Researcher: The target is an ATP-dependent 26S proteasome regulatory subunit from Methanosarcinaceae, possibly one domain of it.

Target sequence: MTKAGLWMRKRALIDTEPSITDEKAVEILKEFMSSQPPIGEEKASTVKVLSSSLVWKEDNEDKTRLAWWIRFIDSSFERDDSLPASVLIDAHSGEMLLFDYSRN

Starting nanobody, numbered sequentially along the chain: QVQLQESGGGLVQAGGSLRLSCAASGRTFSDYAMGWFRQAPGKEREFVATVIRSSNITVYADFVKGRFTLSRDNAKNMVYLQMNSLKPEDTAVYYCGAIKKDSYALTSSFYDYWGQGTQVTVSS

Predicted starting complex, target first:
């Protein structure tokens, strides 16, 4: 069943092993958050990772990227019923692909 | 489905300011996240600033933080980029982009629609 193709694996002849660890991806996330004034270094230091997993993500130029999908919260997330934030970081280049940050 | 038109580019001396505008047309402006990207000759289009629709925060590339301010006027279907303290390395064609799905994207290759661009040239 490939109807959910965004996070289902989609393969060409690409390296399936990440070049960066999920720990490095979390460092990249925190550095990005630290540099953003509405978030800042203090909030970024409170990041709690809820999950990290490797996914395949296709862009609009038909390139398929291996990426770390990281779900997280920080100190601005006061209740368990809040939707967590998430980020998608290219698992080879460390480029931040998506940043879904619903609290500030 | 949405059409984008940038304006406000031009020639400015280092340290100067410009305000870029992006006019969006189409019924579904409020459904799109909007962002600014730039492309210097021989380089790929790079992220400058966008509004994260889910939280209404604005995020910026590391190189522009503090100098540029993105703002949005939903009544006029306009997005603006106020650029202050311009440097010669800011010279590029600036593009307004829009994305409907994955409206959290920071990478140009995920964006659905683009304007034709406006040239910004910063002389030393």

Modeller: All structures and binding effects here are computed predictions, not measurements.

Researcher: What does I52→R do in the binder's CDR2?

Modeller: It is predicted to bind far better and becomes the incumbent. Isoleucine rested against target F99. The longer, positive arginine forms a salt bridge with target D100 and a hydrogen bond to the target's Y101 backbone. These probably outweigh the hydrogen bonds that binder S54 and S55 lose to the same two residues.

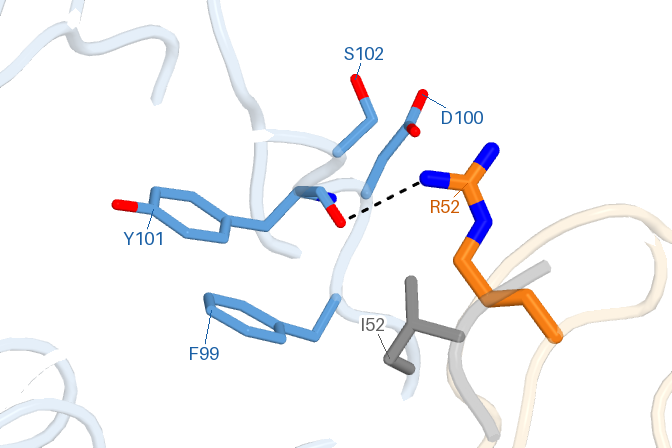
I52→R near target F99, D100, Y101 and S102, with the old side chain gray, the new one orange and the target blue. The close-ups each come from a single predicted structure, whose polar contacts are dashed; the text follows the consensus of the predictions, so the two can differ.

Researcher: Next come R52→Y and, in CDR3, T107→L and S109→V.

Modeller: The trio is predicted to bind far worse, with no reliable placement on the target. It removes the arginine's charge and the hydroxyls through which binder T107 bonded to target E95, and binder S109 to target D59 and R65. The blame can't be divided.

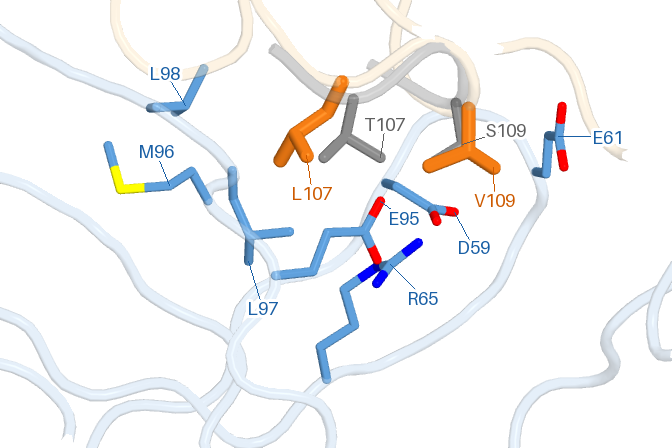
T107→L and S109→V laid onto the earlier pose, near target D59, E61, R65 and E95 to L98.

Researcher: And L106→F in CDR3?

Modeller: This one is predicted to bind worse. Like leucine, the ring lies against target F32 and M96, and it adds contact with target L97. But the binder moves, losing hydrogen bonds from its Y60 to target Q36 and from its T107 to target E95. The extra bulk may be awkward in this setting.

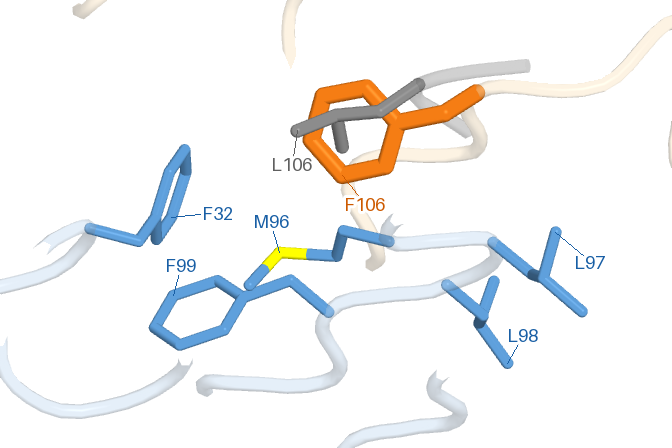
L106→F beside target F32 and M96 to F99.

Researcher: What about R52→G?

Modeller: Glycine is predicted to bind far worse. With no side chain, it forfeits the bonds to target D100 and the Y101 backbone and offers nothing in exchange, the likely reason for the drop.

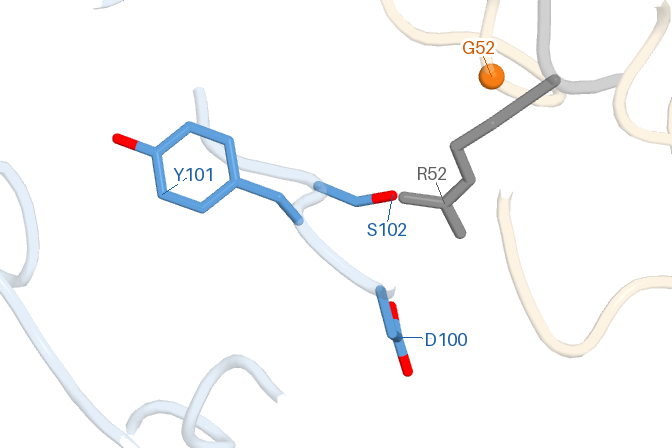
R52→G near target D100, Y101 and S102.

Researcher: How does L106→S fare?

Modeller: It is predicted to bind far worse, and its position on the target is uncertain. A small polar serine presumably cannot cover the hydrophobic surface of target F32 and M96 as leucine did.

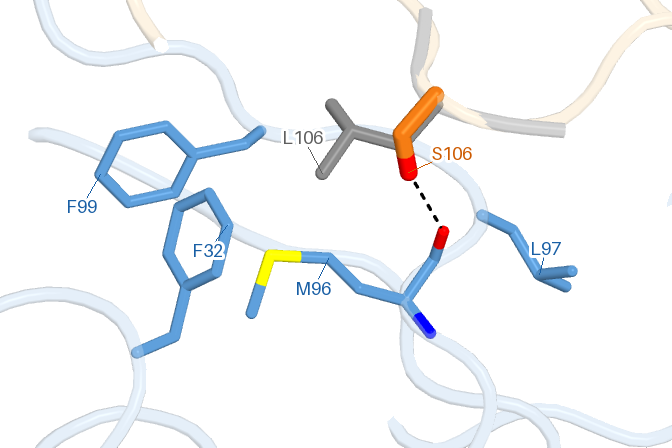
L106→S near target F32, M96, L97 and F99.

Researcher: Also in CDR3, what happens with Y104→G?

Modeller: It is predicted to bind about the same, so the incumbent stays. Tyrosine leaned on target F99 and shared a backbone hydrogen bond with it, whereas glycine only grazes target L98 and F99. New contacts, from binder R52 and I57 to target S102 and from binder S103 to target D100, may compensate.

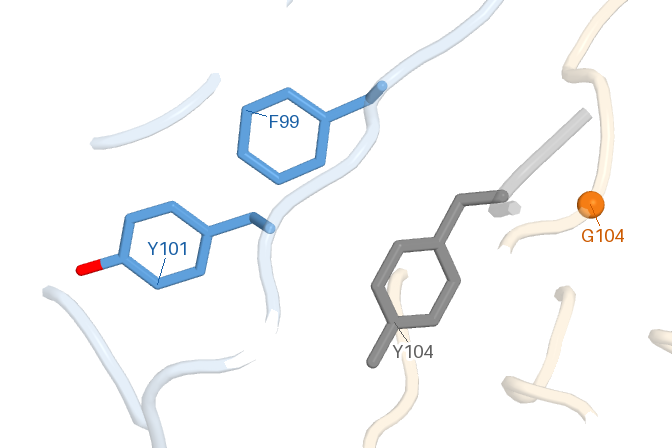
Y104→G beside target F99 and Y101.

Researcher: The next round combines S55→H and V59→I in CDR2 with F110→Y in CDR3.

Modeller: Together they are predicted to bind far worse. Histidine reaches target S102 where serine had no lasting partner, and isoleucine adds target F99 to valine's contacts with F32 and Q36. Tyrosine, however, loses phenylalanine's contacts with target R65 and L98, and binder S109 loses its bond to target R65. This round alone can't single out a cause.

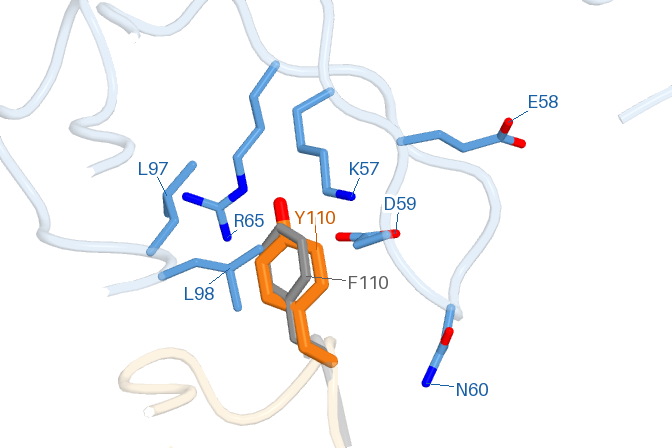
F110→Y among target K57 to N60, R65, L97 and L98.

Researcher: And D102→E in CDR3?

Modeller: The longer acid is predicted to bind worse. Aspartate merely brushed target D100, while glutamate forms a salt bridge with target K57 and touches target L98. Meanwhile, binder R52 loses its bond to the target's Y101 backbone, and binder I57 leaves target P38. A new salt bridge may not repay disturbance elsewhere.

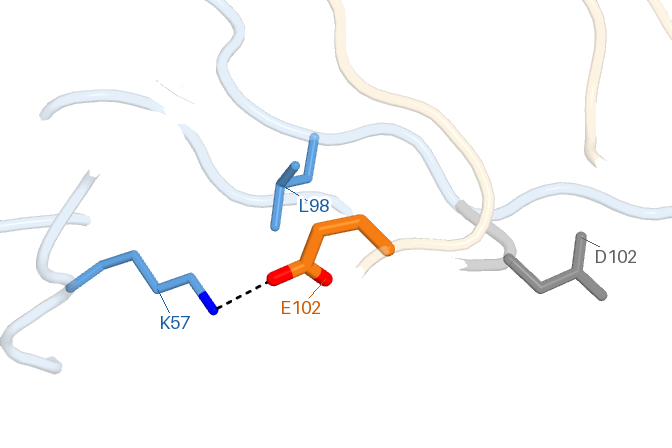
D102→E near target K57 and L98, with the old binder laid onto the new pose.

Researcher: What does F110→Y do alone?

Modeller: It is predicted to bind worse. The ring still meets target K57, D59 and L97, and the backbone bond to target N60 survives, but contact with target R65 and L98 goes again. The added hydroxyl seems to spoil the ring's fit, which may explain part of the earlier triple's loss.

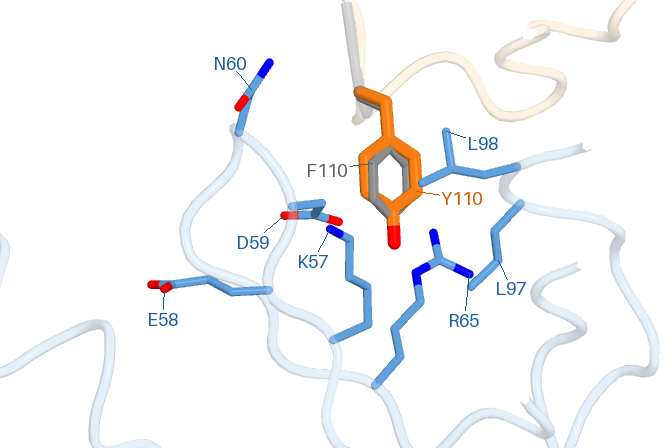
F110→Y alone, with target K57 to N60, R65, L97 and L98.

Researcher: How about K101→R with T107→I, both in CDR3?

Modeller: The pair is predicted to bind better and becomes the incumbent. Arginine, like lysine, touches target L98 and sits near the like-charged target K57. Isoleucine gives up threonine's hydrogen bonds to target E95 and the M96 backbone but still rests against E95 and L97, so a hydrophobic group may suffice there. Binder S109 and F110 also lose target R65. The contacts don't clearly explain the gain, and neither substitution can claim it alone.

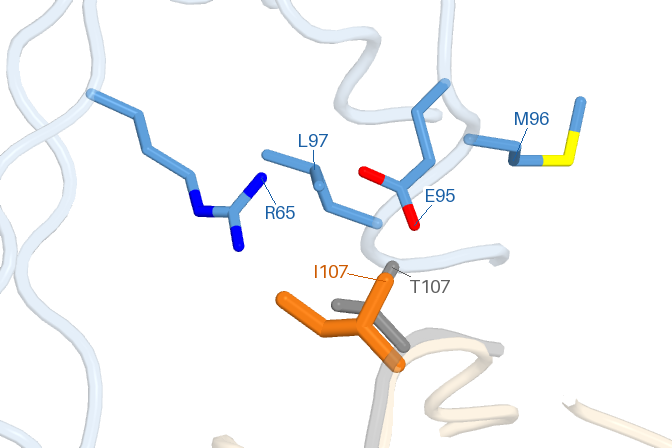
T107→I beside target R65, E95, M96 and L97.

Researcher: What follows from S109→K?

Modeller: Lysine is predicted to bind far worse. Serine hydrogen-bonded to target D59, touched target E61 and paired its backbone with target N60. Lysine keeps none of this, and the binder repositions. Despite the nearby acids, this loop seems to favor a compact side chain over a long positive one.

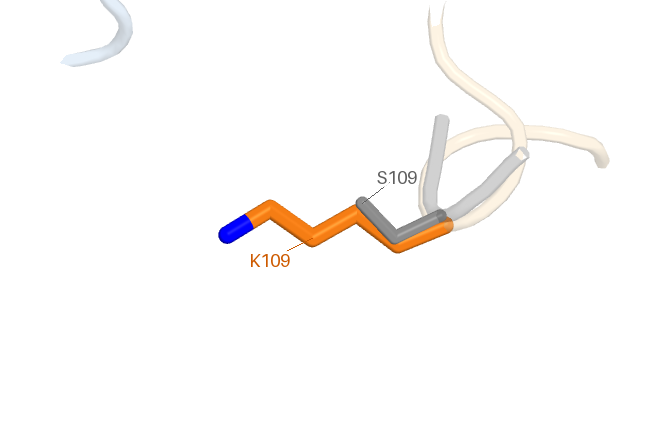
S109→K, with the old binder laid onto the new pose.

Researcher: Now D31→N in CDR1, together with R52→I?

Modeller: That version is predicted to bind far worse. Binder position 31 has no persistent target contact either way. Isoleucine keeps arginine's contact with target S102 but cannot hydrogen-bond to the target's Y101 backbone. That is a plausible cause, though the substitutions aren't separated.

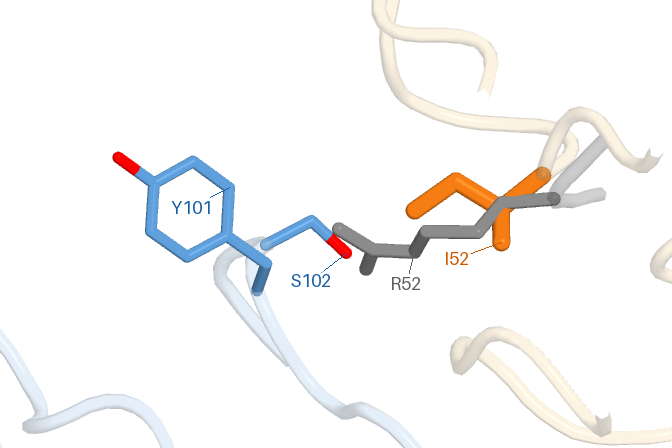
R52→I beside target Y101 and S102.

Researcher: And D31→N and R52→I with L106→F added?

Modeller: This combination is predicted to bind better, and all three enter the incumbent. Leucine's side chain met target F32 and M96; phenylalanine also reaches L97, L98 and F99, keeping the backbone bond to L97. Binder N31 remains out of contact and I52 only skims the target, but binder S54 now hydrogen-bonds to target S102, and binder S55 to target N104 and the R103 backbone.

Only L106→F separates this from the previous variant, so it accounts for the recovery. Since it was unfavorable earlier, its value evidently depends on the rest of the binder.

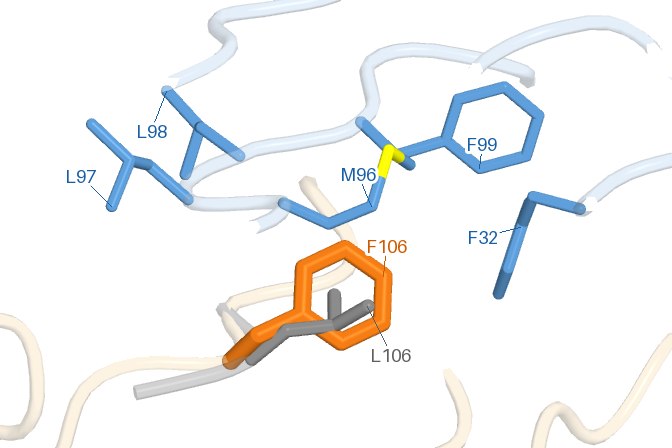
L106→F with target F32 and M96 to F99.

Researcher: What about F106→I with F110→W?

Modeller: They are predicted to bind far worse. Isoleucine touches target E95 and L97 but abandons F32, M96, L98 and F99. Tryptophan keeps phenylalanine's contacts, adding target L88 and a hydrogen bond to the target's E58 backbone. The binder settles differently, and its S54 and S55 lose their bonds. Uncovering the hydrophobic patch may be the cost, but either substitution could contribute.

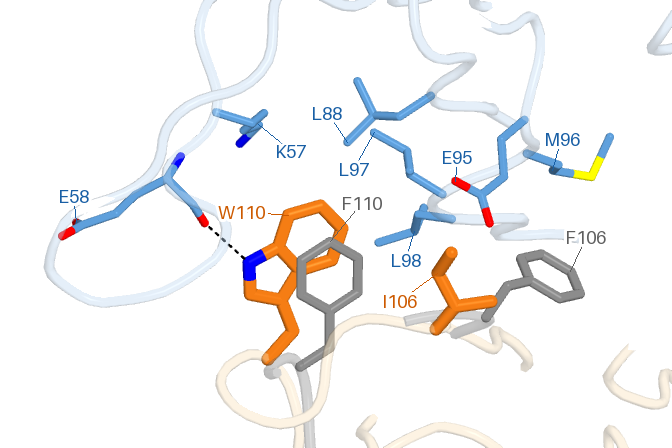
F106→I and F110→W near target K57, E58, L88 and E95 to L98.

Researcher: In CDR2, what does T58→V do?

Modeller: Valine is predicted to bind better and joins the incumbent. It swaps a hydroxyl for a methyl at similar size. Both residues only brush target Q36 and P38, so the contacts don't explain the gain.

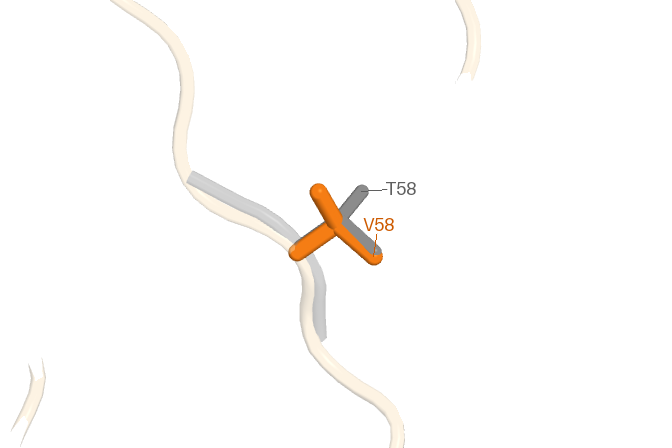
T58→V in the binder's CDR2.

Researcher: Then V58→K with A105→V in CDR3?

Modeller: These are predicted to bind far worse, leaving no dependable model of the complex. Valine lay at the fringe of target Q36 and P38, and alanine at that of target L97 and L98. Added charge or bulk could be responsible, but the pair can't tell us which.

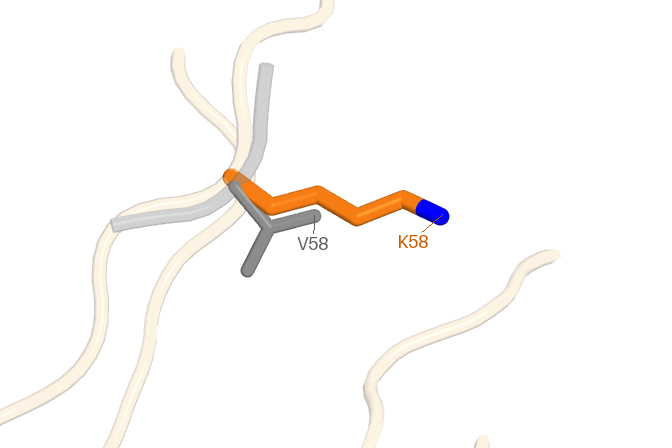
V58→K laid onto the earlier design's pose.

Researcher: How do F106→M and S109→H fare?

Modeller: The design is predicted to bind far worse. Histidine preserves serine's contacts with target D59, N60 and E61. Flexible methionine retains target M96, L98 and F99 but loses F32 and the side-chain contact with L97. Binder R101 also loses a salt bridge it has in the incumbent, to target D100. Poorer hydrophobic coverage is a possible cause, though histidine isn't cleared.

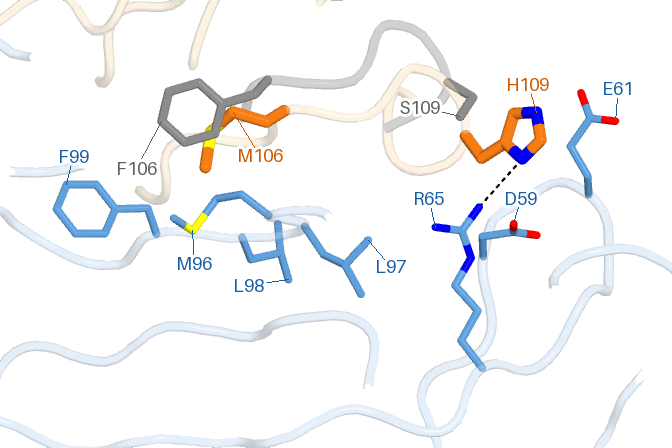
F106→M and S109→H near target D59, E61, R65 and M96 to F99.

Researcher: What does F110→Y do in the current incumbent?

Modeller: Here it is predicted to bind far worse, with no trustworthy binding arrangement. Phenylalanine sat against target K57, D59 and L97. As before, this spot appears to tolerate an extra hydroxyl poorly.

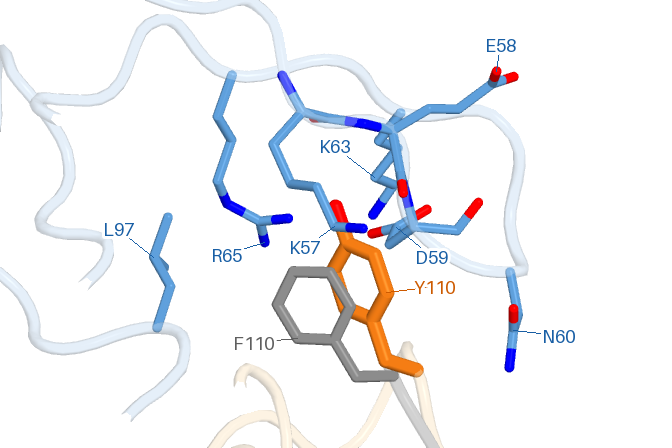
F110→Y laid onto the earlier pose, near target K57 to N60, K63, R65 and L97.

Researcher: And A105→L?

Modeller: Leucine is predicted to bind far worse, and the binder can't be placed with confidence. Alanine made only glancing contact with target L97 and L98. A larger group may crowd that strand, which would also fit the round containing A105→V.

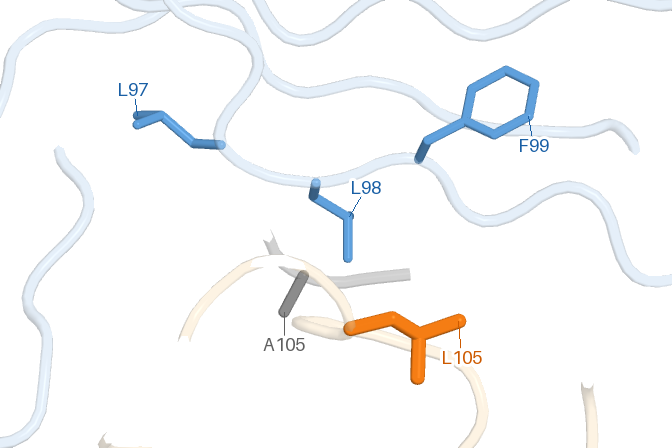
A105→L near target L97, L98 and F99.

Researcher: Which design is best overall?

Modeller: The incumbent carrying D31→N, T58→V, K101→R, L106→F and T107→I, with position 52 back at isoleucine. It is predicted to bind far better than the start, with a confidently modelled interface.

Final sequence: QVQLQESGGGLVQAGGSLRLSCAASGRTFSNYAMGWFRQAPGKEREFVATVIRSSNIVVYADFVKGRFTLSRDNAKNMVYLQMNSLKPEDTAVYYCGAIKRDSYAFISSFYDYWGQGTQVTVSS

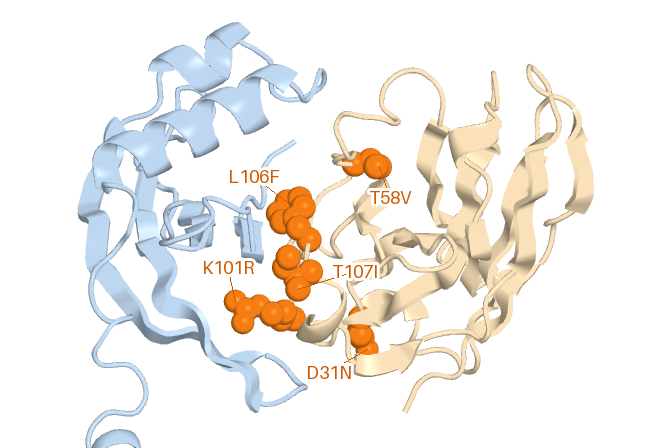
The final complex, target pale blue and binder pale orange, with side chains that differ from the start as orange spheres.

Researcher: So what does this target want from a binder?

Modeller: The predictions favor a CDR3 lying along the target's L97 to F99 strand, with backbone bonds from binder positions 104 and 106. Position 106 needs a large hydrophobic group over target F32 and M96: phenylalanine in the final setting, leucine in an earlier one. Binder F110 lies against target K57, D59 and L97, while the backbone from S109 to Y111 bonds to target N60. Arginine at binder 101, paired with target D100, and isoleucine at 107 are favored together.

In CDR2, they favor hydrophobic I57 and V59 against the target's F32 to I39 region, valine at 58, and polar partners for the target's tail, supplied by R52 or by S54 and S55. They disfavor glycine at binder 52, glutamate at 102, bulk at 105, serine at 106, lysine at 109 and tyrosine at 110. An added contact does not ensure better predicted binding, and a substitution's effect can reverse as the rest of the binder changes.